Minibinder variants against ribosomal protein uS17

The binder covers a surface made mostly of beta strands, where exposed hydrophobic side chains lie among several lysines. It belongs to the small ribosomal subunit protein uS17 of Helicobacter acinonychis. Nothing here is measured: every structure and every outcome is a computed prediction.

Target sequence: MNTKEPHKRVVQGKVISKFAEKSAVILVERKVVHKKYRKIVKKFKKYTIHDQDNQVKVGDFVSAIECKPLSKTKSFTLKEILVVGV

Starting minibinder, 93 residues: SISPAAREFMRRFRAAADGFDAEGTLEALKNLDNFSNREKDRFLDVVIDIFEKHRDSERFKRMTERLIELLKENGMSPELIEMLQVLYQAFFQ

Modelled complex:
Amino acid sequence: MNTKEPHKRVVQGKVISKFAEKSAVILVERKVVHKKYRKIVKKFKKYTIHDQDNQVKVGDFVSAIECKPLSKTKSFTLKEILVVGV
Amino acid sequence: SISPAAREFMRRFRAAADGFDAEGTLEALKNLDNFSNREKDRFLDVVIDIFEKHRDSERFKRMTERLIELLKENGMSPELIEMLQVLYQAFFQ
Repeated sequence: MNTKEPHKRVVQGKVISKFAEKSAVILVERKVVHKKYRKIVKKFKKYTIHDQDNQVKVGDFVSAIECKPLSKTKSFTLKEILVVGV
Repeated sequence: SISPAAREFMRRFRAAADGFDAEGTLEALKNLDNFSNREKDRFLDVVIDIFEKHRDSERFKRMTERLIELLKENGMSPELIEMLQVLYQAFFQ
């Protein structure tokens, strides 16, 4: 009854680019509160994810899970296509 | 590394977009396919930065709408058009 699985980060976002084979770039939203101005602002971060079978298309909303680095910039791999985009 | 041509491309793209010049931005984008995947990835950083800079600009919002229509009219790649549509939705909707 032990669990020793490391906690892997999961990120979600829309695919904005498929410039490279077996890779996709997703745009991940974070909401940040500016305490001084009491304003919620959206911030975005780009993640390059591995897509072994070239399943995703630009516009798809996907989840990706942290993995061992596959290259210099890829530490995430496609987990699930959540919504197929237009 | 980023070639001098790619740096000039990004400079011209940024200048047209910051000037709310949809036609100039289209002309710059016609050169995108000349660049390596690394250079295109760096270009994505530039595009996101420009949208962040202008996120409250109605003029930039309208320029982006026109740019998307111009890309469609000029037969630009569907993936480029879809990229801009995703960015437009993220920042303005």

The binder meets this surface with helix 3, the loop after it, and helix 5. Helix 3 lies over target F19, V25, L27 and K46, the loop reaches target K42, and helix 5 covers target K14, I16, F44 and V58. Each variant is made from, and compared with, the template, meaning the best design so far.

I48F/E52L changes helix 3, where I48 rests on target L27 and K46 and E52 only grazes target K42, K43 and F44. In this variant, predicted binding is weaker than in the template. F48 keeps the old contacts and adds target F44, which L52 hardly reaches. Binder Q93 gains a hydrogen bond, but binder D41, L44 and Q89 lose their links to target K46, F19 and K14, respectively. The larger ring may shift the helices, though the loss of the glutamate could also be responsible.

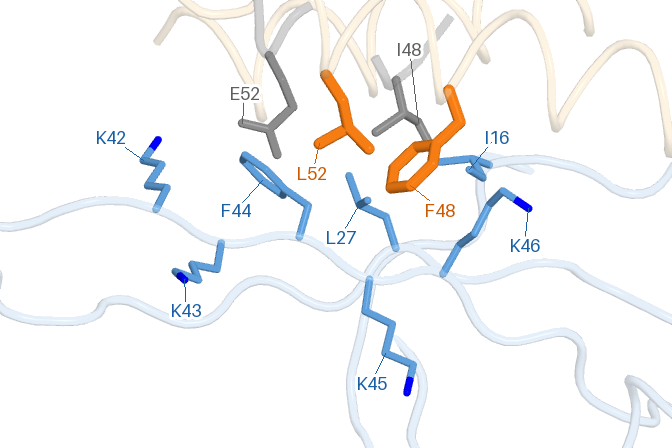
I48F/E52L near target L27, F44 and K46, with old side chains in gray, new ones in orange and target residues in blue. In every panel, a dashed line is a polar contact in that particular model; the text follows the consensus of the predictions, so the two can differ.

D45P/A90V replaces a helix 3 aspartate that forms a salt bridge with target K46, and a helix 5 alanine that sits against target F44. If these edits go ahead, the template is expected to remain the better binder by far. The variant cannot be placed reliably on the target. Proline probably disrupts the helix and valine may crowd target F44, but their effects cannot be separated.

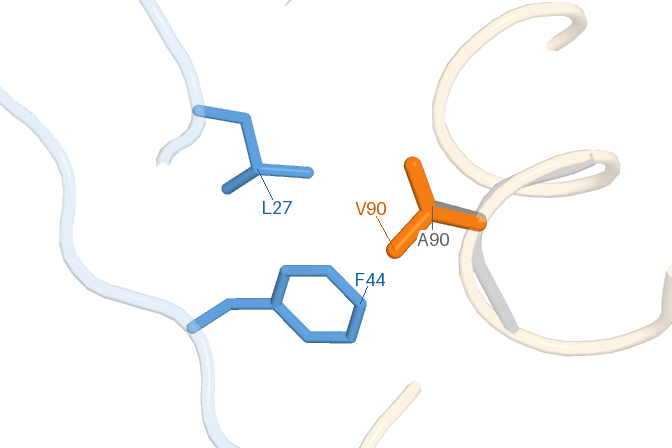
A90V beside target L27 and F44, with the variant laid onto the template's pose.

K40N/R55D removes two positive side chains: K40 in helix 3 lies on target F19, and R55 in the loop hydrogen-bonds to the backbone of target K42. This variant is predicted to be a weaker binder than the template. N40 still touches target F19, but D55 scarcely reaches target K42, and contacts elsewhere show both gains and losses. Aspartate is short and cannot donate a hydrogen bond as arginine does, a plausible cause, although K40N may contribute.

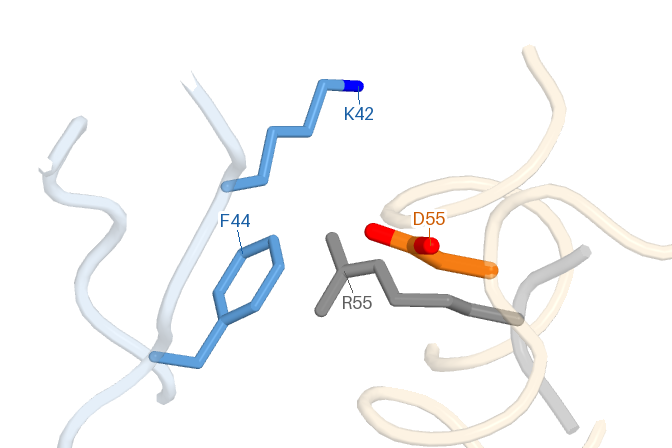
R55D beside target K42 and F44.

R55Q changes only that loop arginine, the partner of the target K42 backbone. In the R55Q variant, the modelled association with the target is stronger than in the template. Q55 keeps the hydrogen bond and also settles against target K42, while binder E52 gains a salt bridge with target K43. Target F19 trades contact with binder L44 for binder N37. Glutamine probably suits this site because it offers the hydrogen bond without bringing positive charge to a lysine-rich strand. This variant becomes the template.

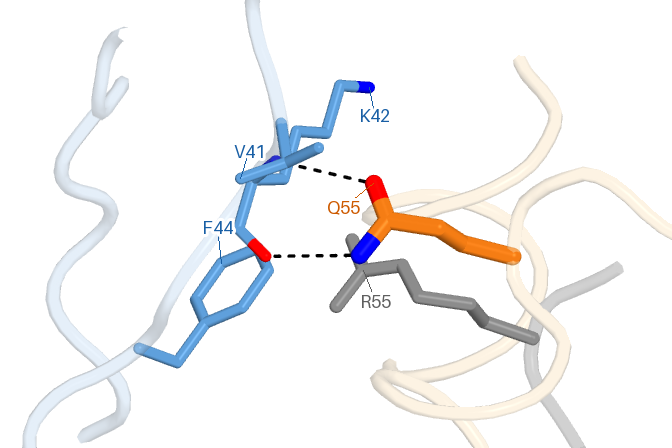
R55Q beside target V41, K42 and F44.

K40M/I48E alters the helix 3 lysine on target F19 and the isoleucine on target L27 and K46. With these edits made, the template is predicted to be much the better binder. No dependable bound arrangement emerges. Burying a carboxylate against target L27 would be costly even with a lysine nearby, so I48E is the likelier cause, though it is not tested alone.

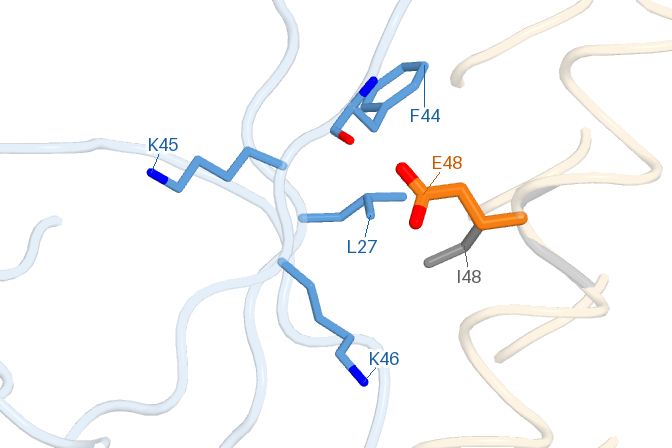
I48E near target L27, F44 and K46, with the variant superimposed on the template's pose.

L44P/Q55V replaces the helix 3 leucine that touches target I16, V25 and K46, along with the loop glutamine bonded to target K42. The variant is computed to be a far weaker binder than the template, and its position on the target is uncertain. Either edit could do harm: proline removes a large hydrophobic side chain and strains the helix, and a valine side chain cannot form hydrogen bonds.

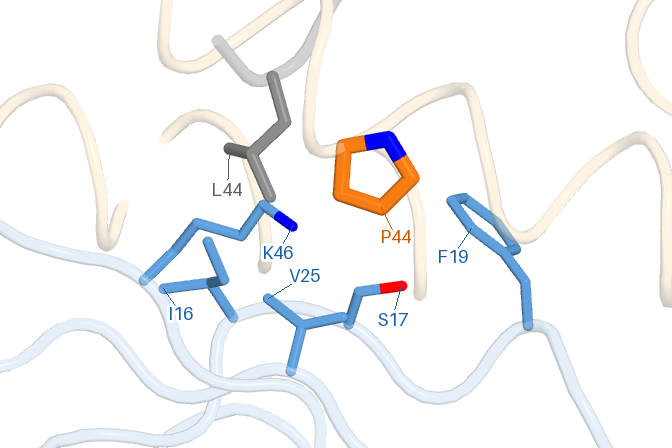
L44P among target I16, F19, V25 and K46.

K40Y/D56W puts aromatic rings in place of K40, which leans on target F19, and the loop residue D56, which forms a salt bridge with target K39. In this variant, the predicted hold on the target is weaker than in the template. Y40 finds no lasting contact, W56 lies against target K39 and I40 without the charge pair, and binder L44 regains target F19. The new packing apparently does not repay what is lost, but neither edit can be singled out.

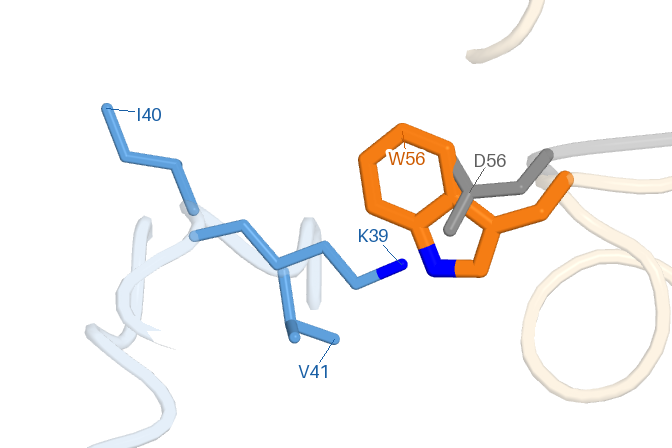
D56W beside target K39, I40 and V41.

D45L/Q55S changes the helix 3 aspartate paired with target K46 and the loop glutamine on target K42. If the pair goes ahead, the template is expected to bind far better than the result. No trustworthy complex is obtained. Leucine cannot form the salt bridge, and serine may be too short to reach the target backbone, so polar anchors at separate sites are probably lost together.

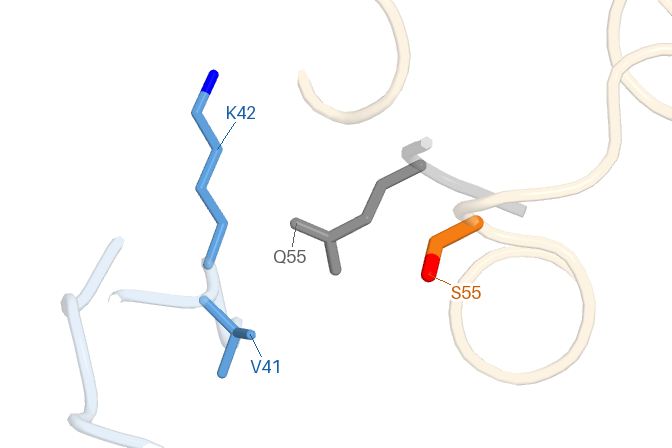
Q55S beside target V41 and K42.

D56E/F91A lengthens the loop acid paired with target K39 and removes a helix 5 ring that rests on target F44. This variant is predicted to be a stronger binder than the template. E56 keeps the salt bridge, and A91 only brushes the target. Elsewhere, binder I48, E52 and L87 gain contact with target I16, F44 and L27, respectively. Removing the ring may let both helices settle closer, although the longer acid could also help. Both edits pass into the template.

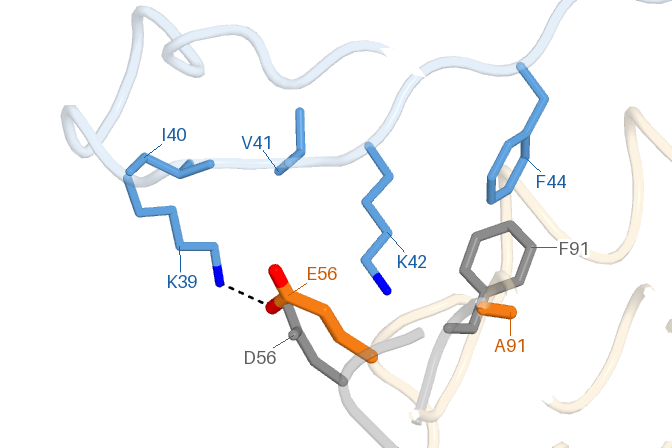
D56E/F91A with target K39, K42 and F44.

L87I moves the branch point of a helix 5 side chain that touches target L27. In the L87I variant, computed binding is about as strong as in the template. I87 contacts target I16 instead, while binder I48 loses that residue and binder Q89 loses its hydrogen bond to target K14. The hydrophobic patch seems to accept either isomer. The template keeps leucine.

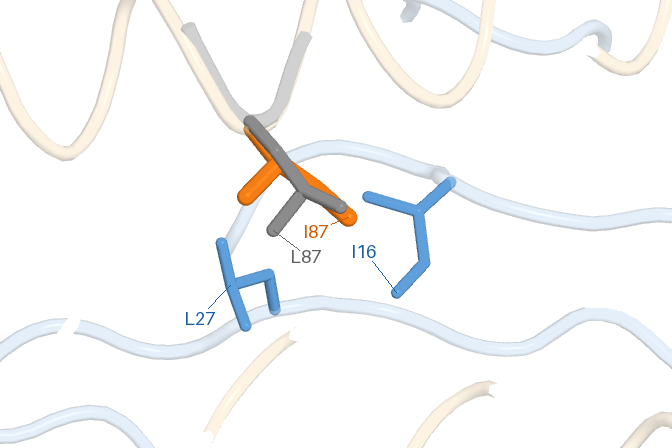
L87I beside target I16 and L27.

L44Y/D45Q edits neighbours in helix 3: L44 sits on target I16, V25 and K46, and D45 pairs with that same lysine. If these edits are made, the template is predicted to stay the better binder. Y44 lies on target S17 and F19 instead, hydrogen-bonding to the serine, and binder K40 loses target F19. Q45 touches target K46 without a salt bridge. Tyrosine may be too large for the leucine's place, and the lost charge may add to the cost.

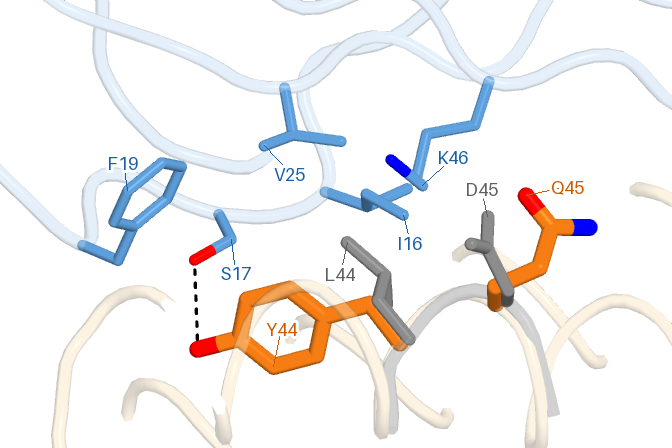
L44Y/D45Q among target I16, S17, F19, V25 and K46.

E52W replaces a helix 3 glutamate that now lies against target K43 and F44 and hydrogen-bonds to the backbone of the latter. The E52W variant is modelled as a much weaker binder than the template. Of those contacts, W52 keeps only target K43, and gains at binder N37 and A91 do not compensate. This single edit marks the position as important, probably because a carboxylate can both accept a backbone hydrogen bond and complement the nearby lysines.

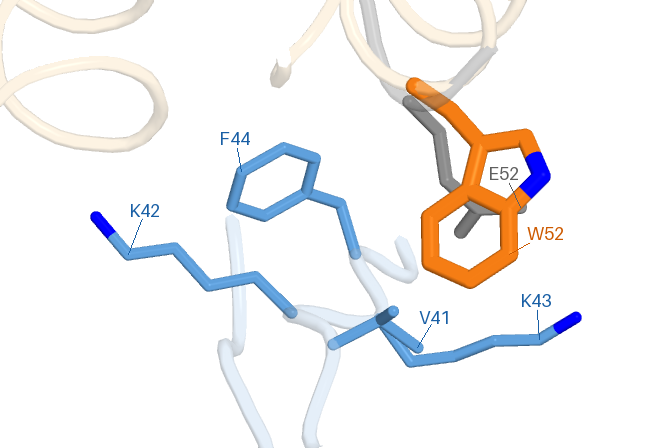
E52W beside target K42, K43 and F44.

N37D puts a charge on a helix 3 residue that touches target F19. In this variant, the predicted bond with the target is about as strong as in the template. D37 rests on target A20 instead, suggesting that this peripheral site accommodates either small polar side chain. The edit is not carried forward.

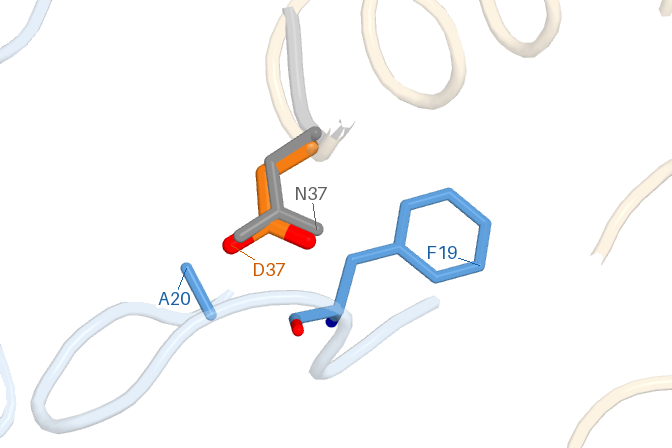
N37D beside target F19 and A20.

A90S/A91L enlarges two helix 5 alanines. A90 touches target F44 and hydrogen-bonds through its own backbone to target K42, while A91 hardly reaches either. If the edits go ahead, the template is expected to be roughly matched as a binder. S90 keeps the alanine's contacts, and L91 rests on target K42 and F44. Binder Q55 gains target V41, and target I16 exchanges binder I48 for L87. The added contacts bring no clear benefit, and the template stands.

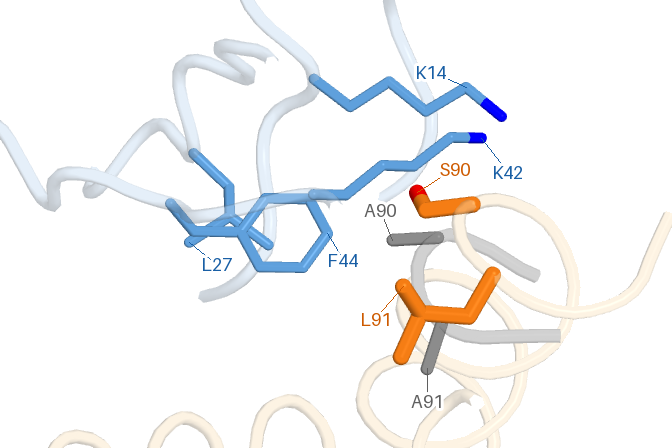
A90S/A91L near target K14, L27, K42 and F44.

E79D/E82A shortens two helix 5 glutamates, of which E79 has no persistent contact in the template and E82 touches target V58. The variant is predicted to be a stronger binder than the template. D79 and A82 both sit against target V58, and binder L44 gains target S17. Shorter side chains, with less charge overall, may fit more easily around the valine, though neither edit is isolated. The template takes both.

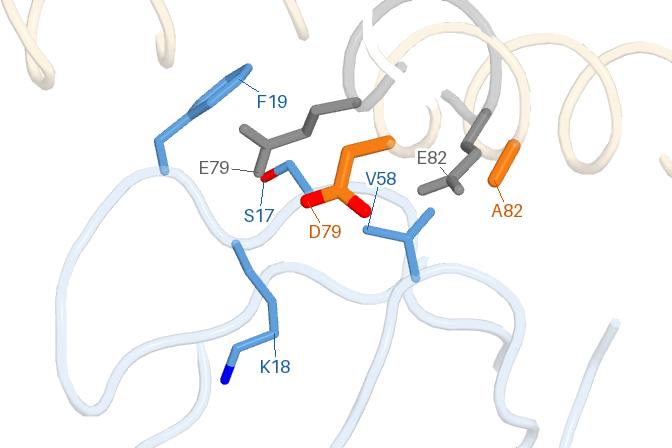
E79D/E82A near target S17, K18, F19 and V58.

E56Y replaces the loop glutamate that lies along target K39 and forms a salt bridge with it. In the E56Y variant, modelled binding is about level with the template. Y56 hydrogen-bonds to the backbone of target I40 instead, so one polar interaction may substitute for the other. E56 stays in the template.

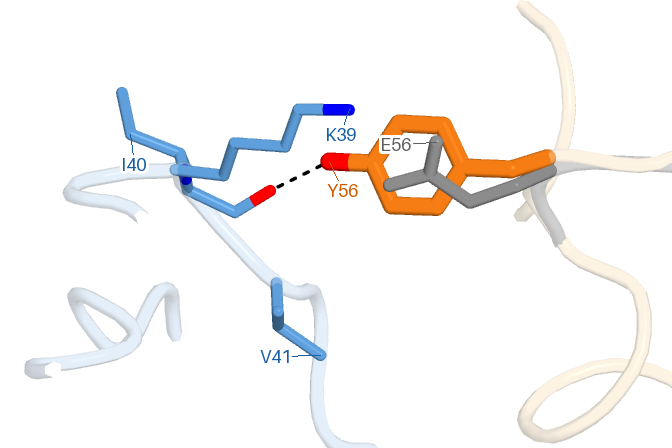
E56Y beside target K39, I40 and V41.

A90S/Q93N changes A90, which sits on target F44, and the terminal Q93; both hydrogen-bond to target K42 through their backbones. With these edits in place, the template is predicted to be about equalled. S90 behaves like the alanine, N93 keeps only a faint contact, and binder R38 comes near the like-charged target K72. The terminal hydrogen bond seems to matter little. Neither edit is kept.

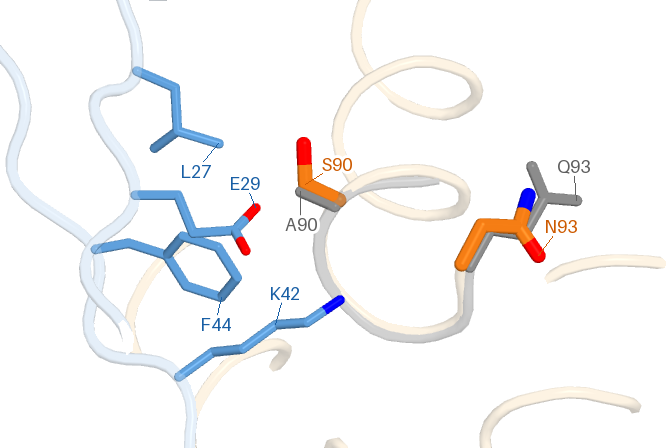
A90S/Q93N near target L27, E29, K42 and F44.

D41N/E56D neutralizes a helix 3 acid paired with target K46 and shortens the loop acid paired with target K39. This variant is essentially no different from the template in predicted binding. N41 loses its salt bridge and only skims the surface, while D56 keeps its own. Binder D45 may be partner enough for target K46. The template is unchanged.

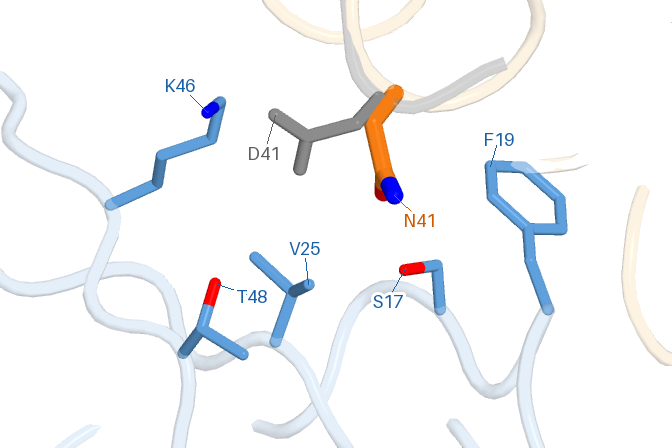
D41N near target S17, F19, V25 and K46.

Q55F replaces the loop glutamine that rests on target K42 and hydrogen-bonds to its backbone. In the Q55F variant, predicted binding is weaker than in the template. F55 lies on target V41 and K42 without the hydrogen bond, and binder E52 loses its salt bridge with target K43. Nonpolar contact apparently cannot replace these polar links, and the template keeps Q55.

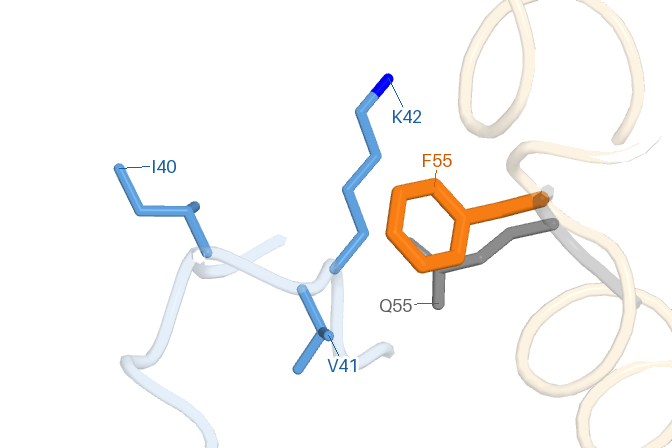
Q55F beside target I40, V41 and K42.

The best design of the series carries R55Q/D56E/E79D/E82A/F91A. It is predicted to bind far better than the start, and its interface is modelled with confidence.

Final sequence: SISPAAREFMRRFRAAADGFDAEGTLEALKNLDNFSNREKDRFLDVVIDIFEKHQESERFKRMTERLIELLKENGMSPDLIAMLQVLYQAAFQ

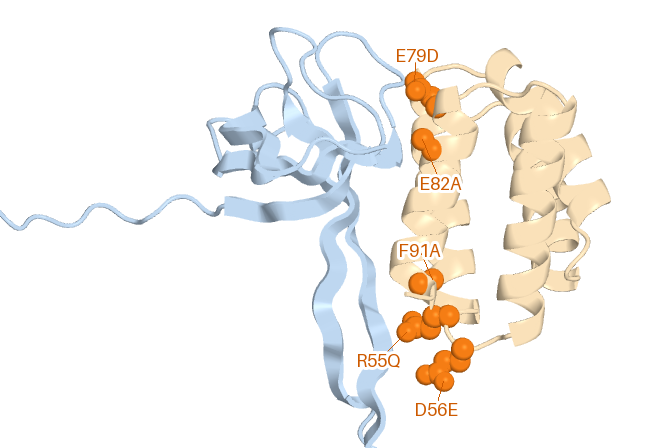
The whole final complex, with the target in pale blue, the binder in pale orange and side chains that differ from the start as orange spheres.

For this target, the predictions favor an aliphatic centre bordered by acidic and neutral polar groups. Binder L44, I48, M83, V86 and L87 together cover target I16, V25 and L27, and isoleucine also serves at binder position 87. The clearest evidence, from single edits, concerns the target strand from K42 to F44. There, glutamate is strongly favored over tryptophan at binder position 52, and glutamine over arginine or phenylalanine at 55, with both preferred residues hydrogen-bonding to the target backbone.

Paired edits suggest, less firmly, keeping binder D45 opposite target K46 and binder K40 on target F19, with short side chains at binder positions 79 and 82, alanine or serine at 90, and alanine or leucine at 91. Binder positions 37, 41, 56 and 93 appear more forgiving. The predictions argue against proline in helix 3, aromatic rings at binder positions 44 and 48, a charge at 48, and any trade of the backbone hydrogen bonds made by E52 and Q55 for hydrophobic bulk.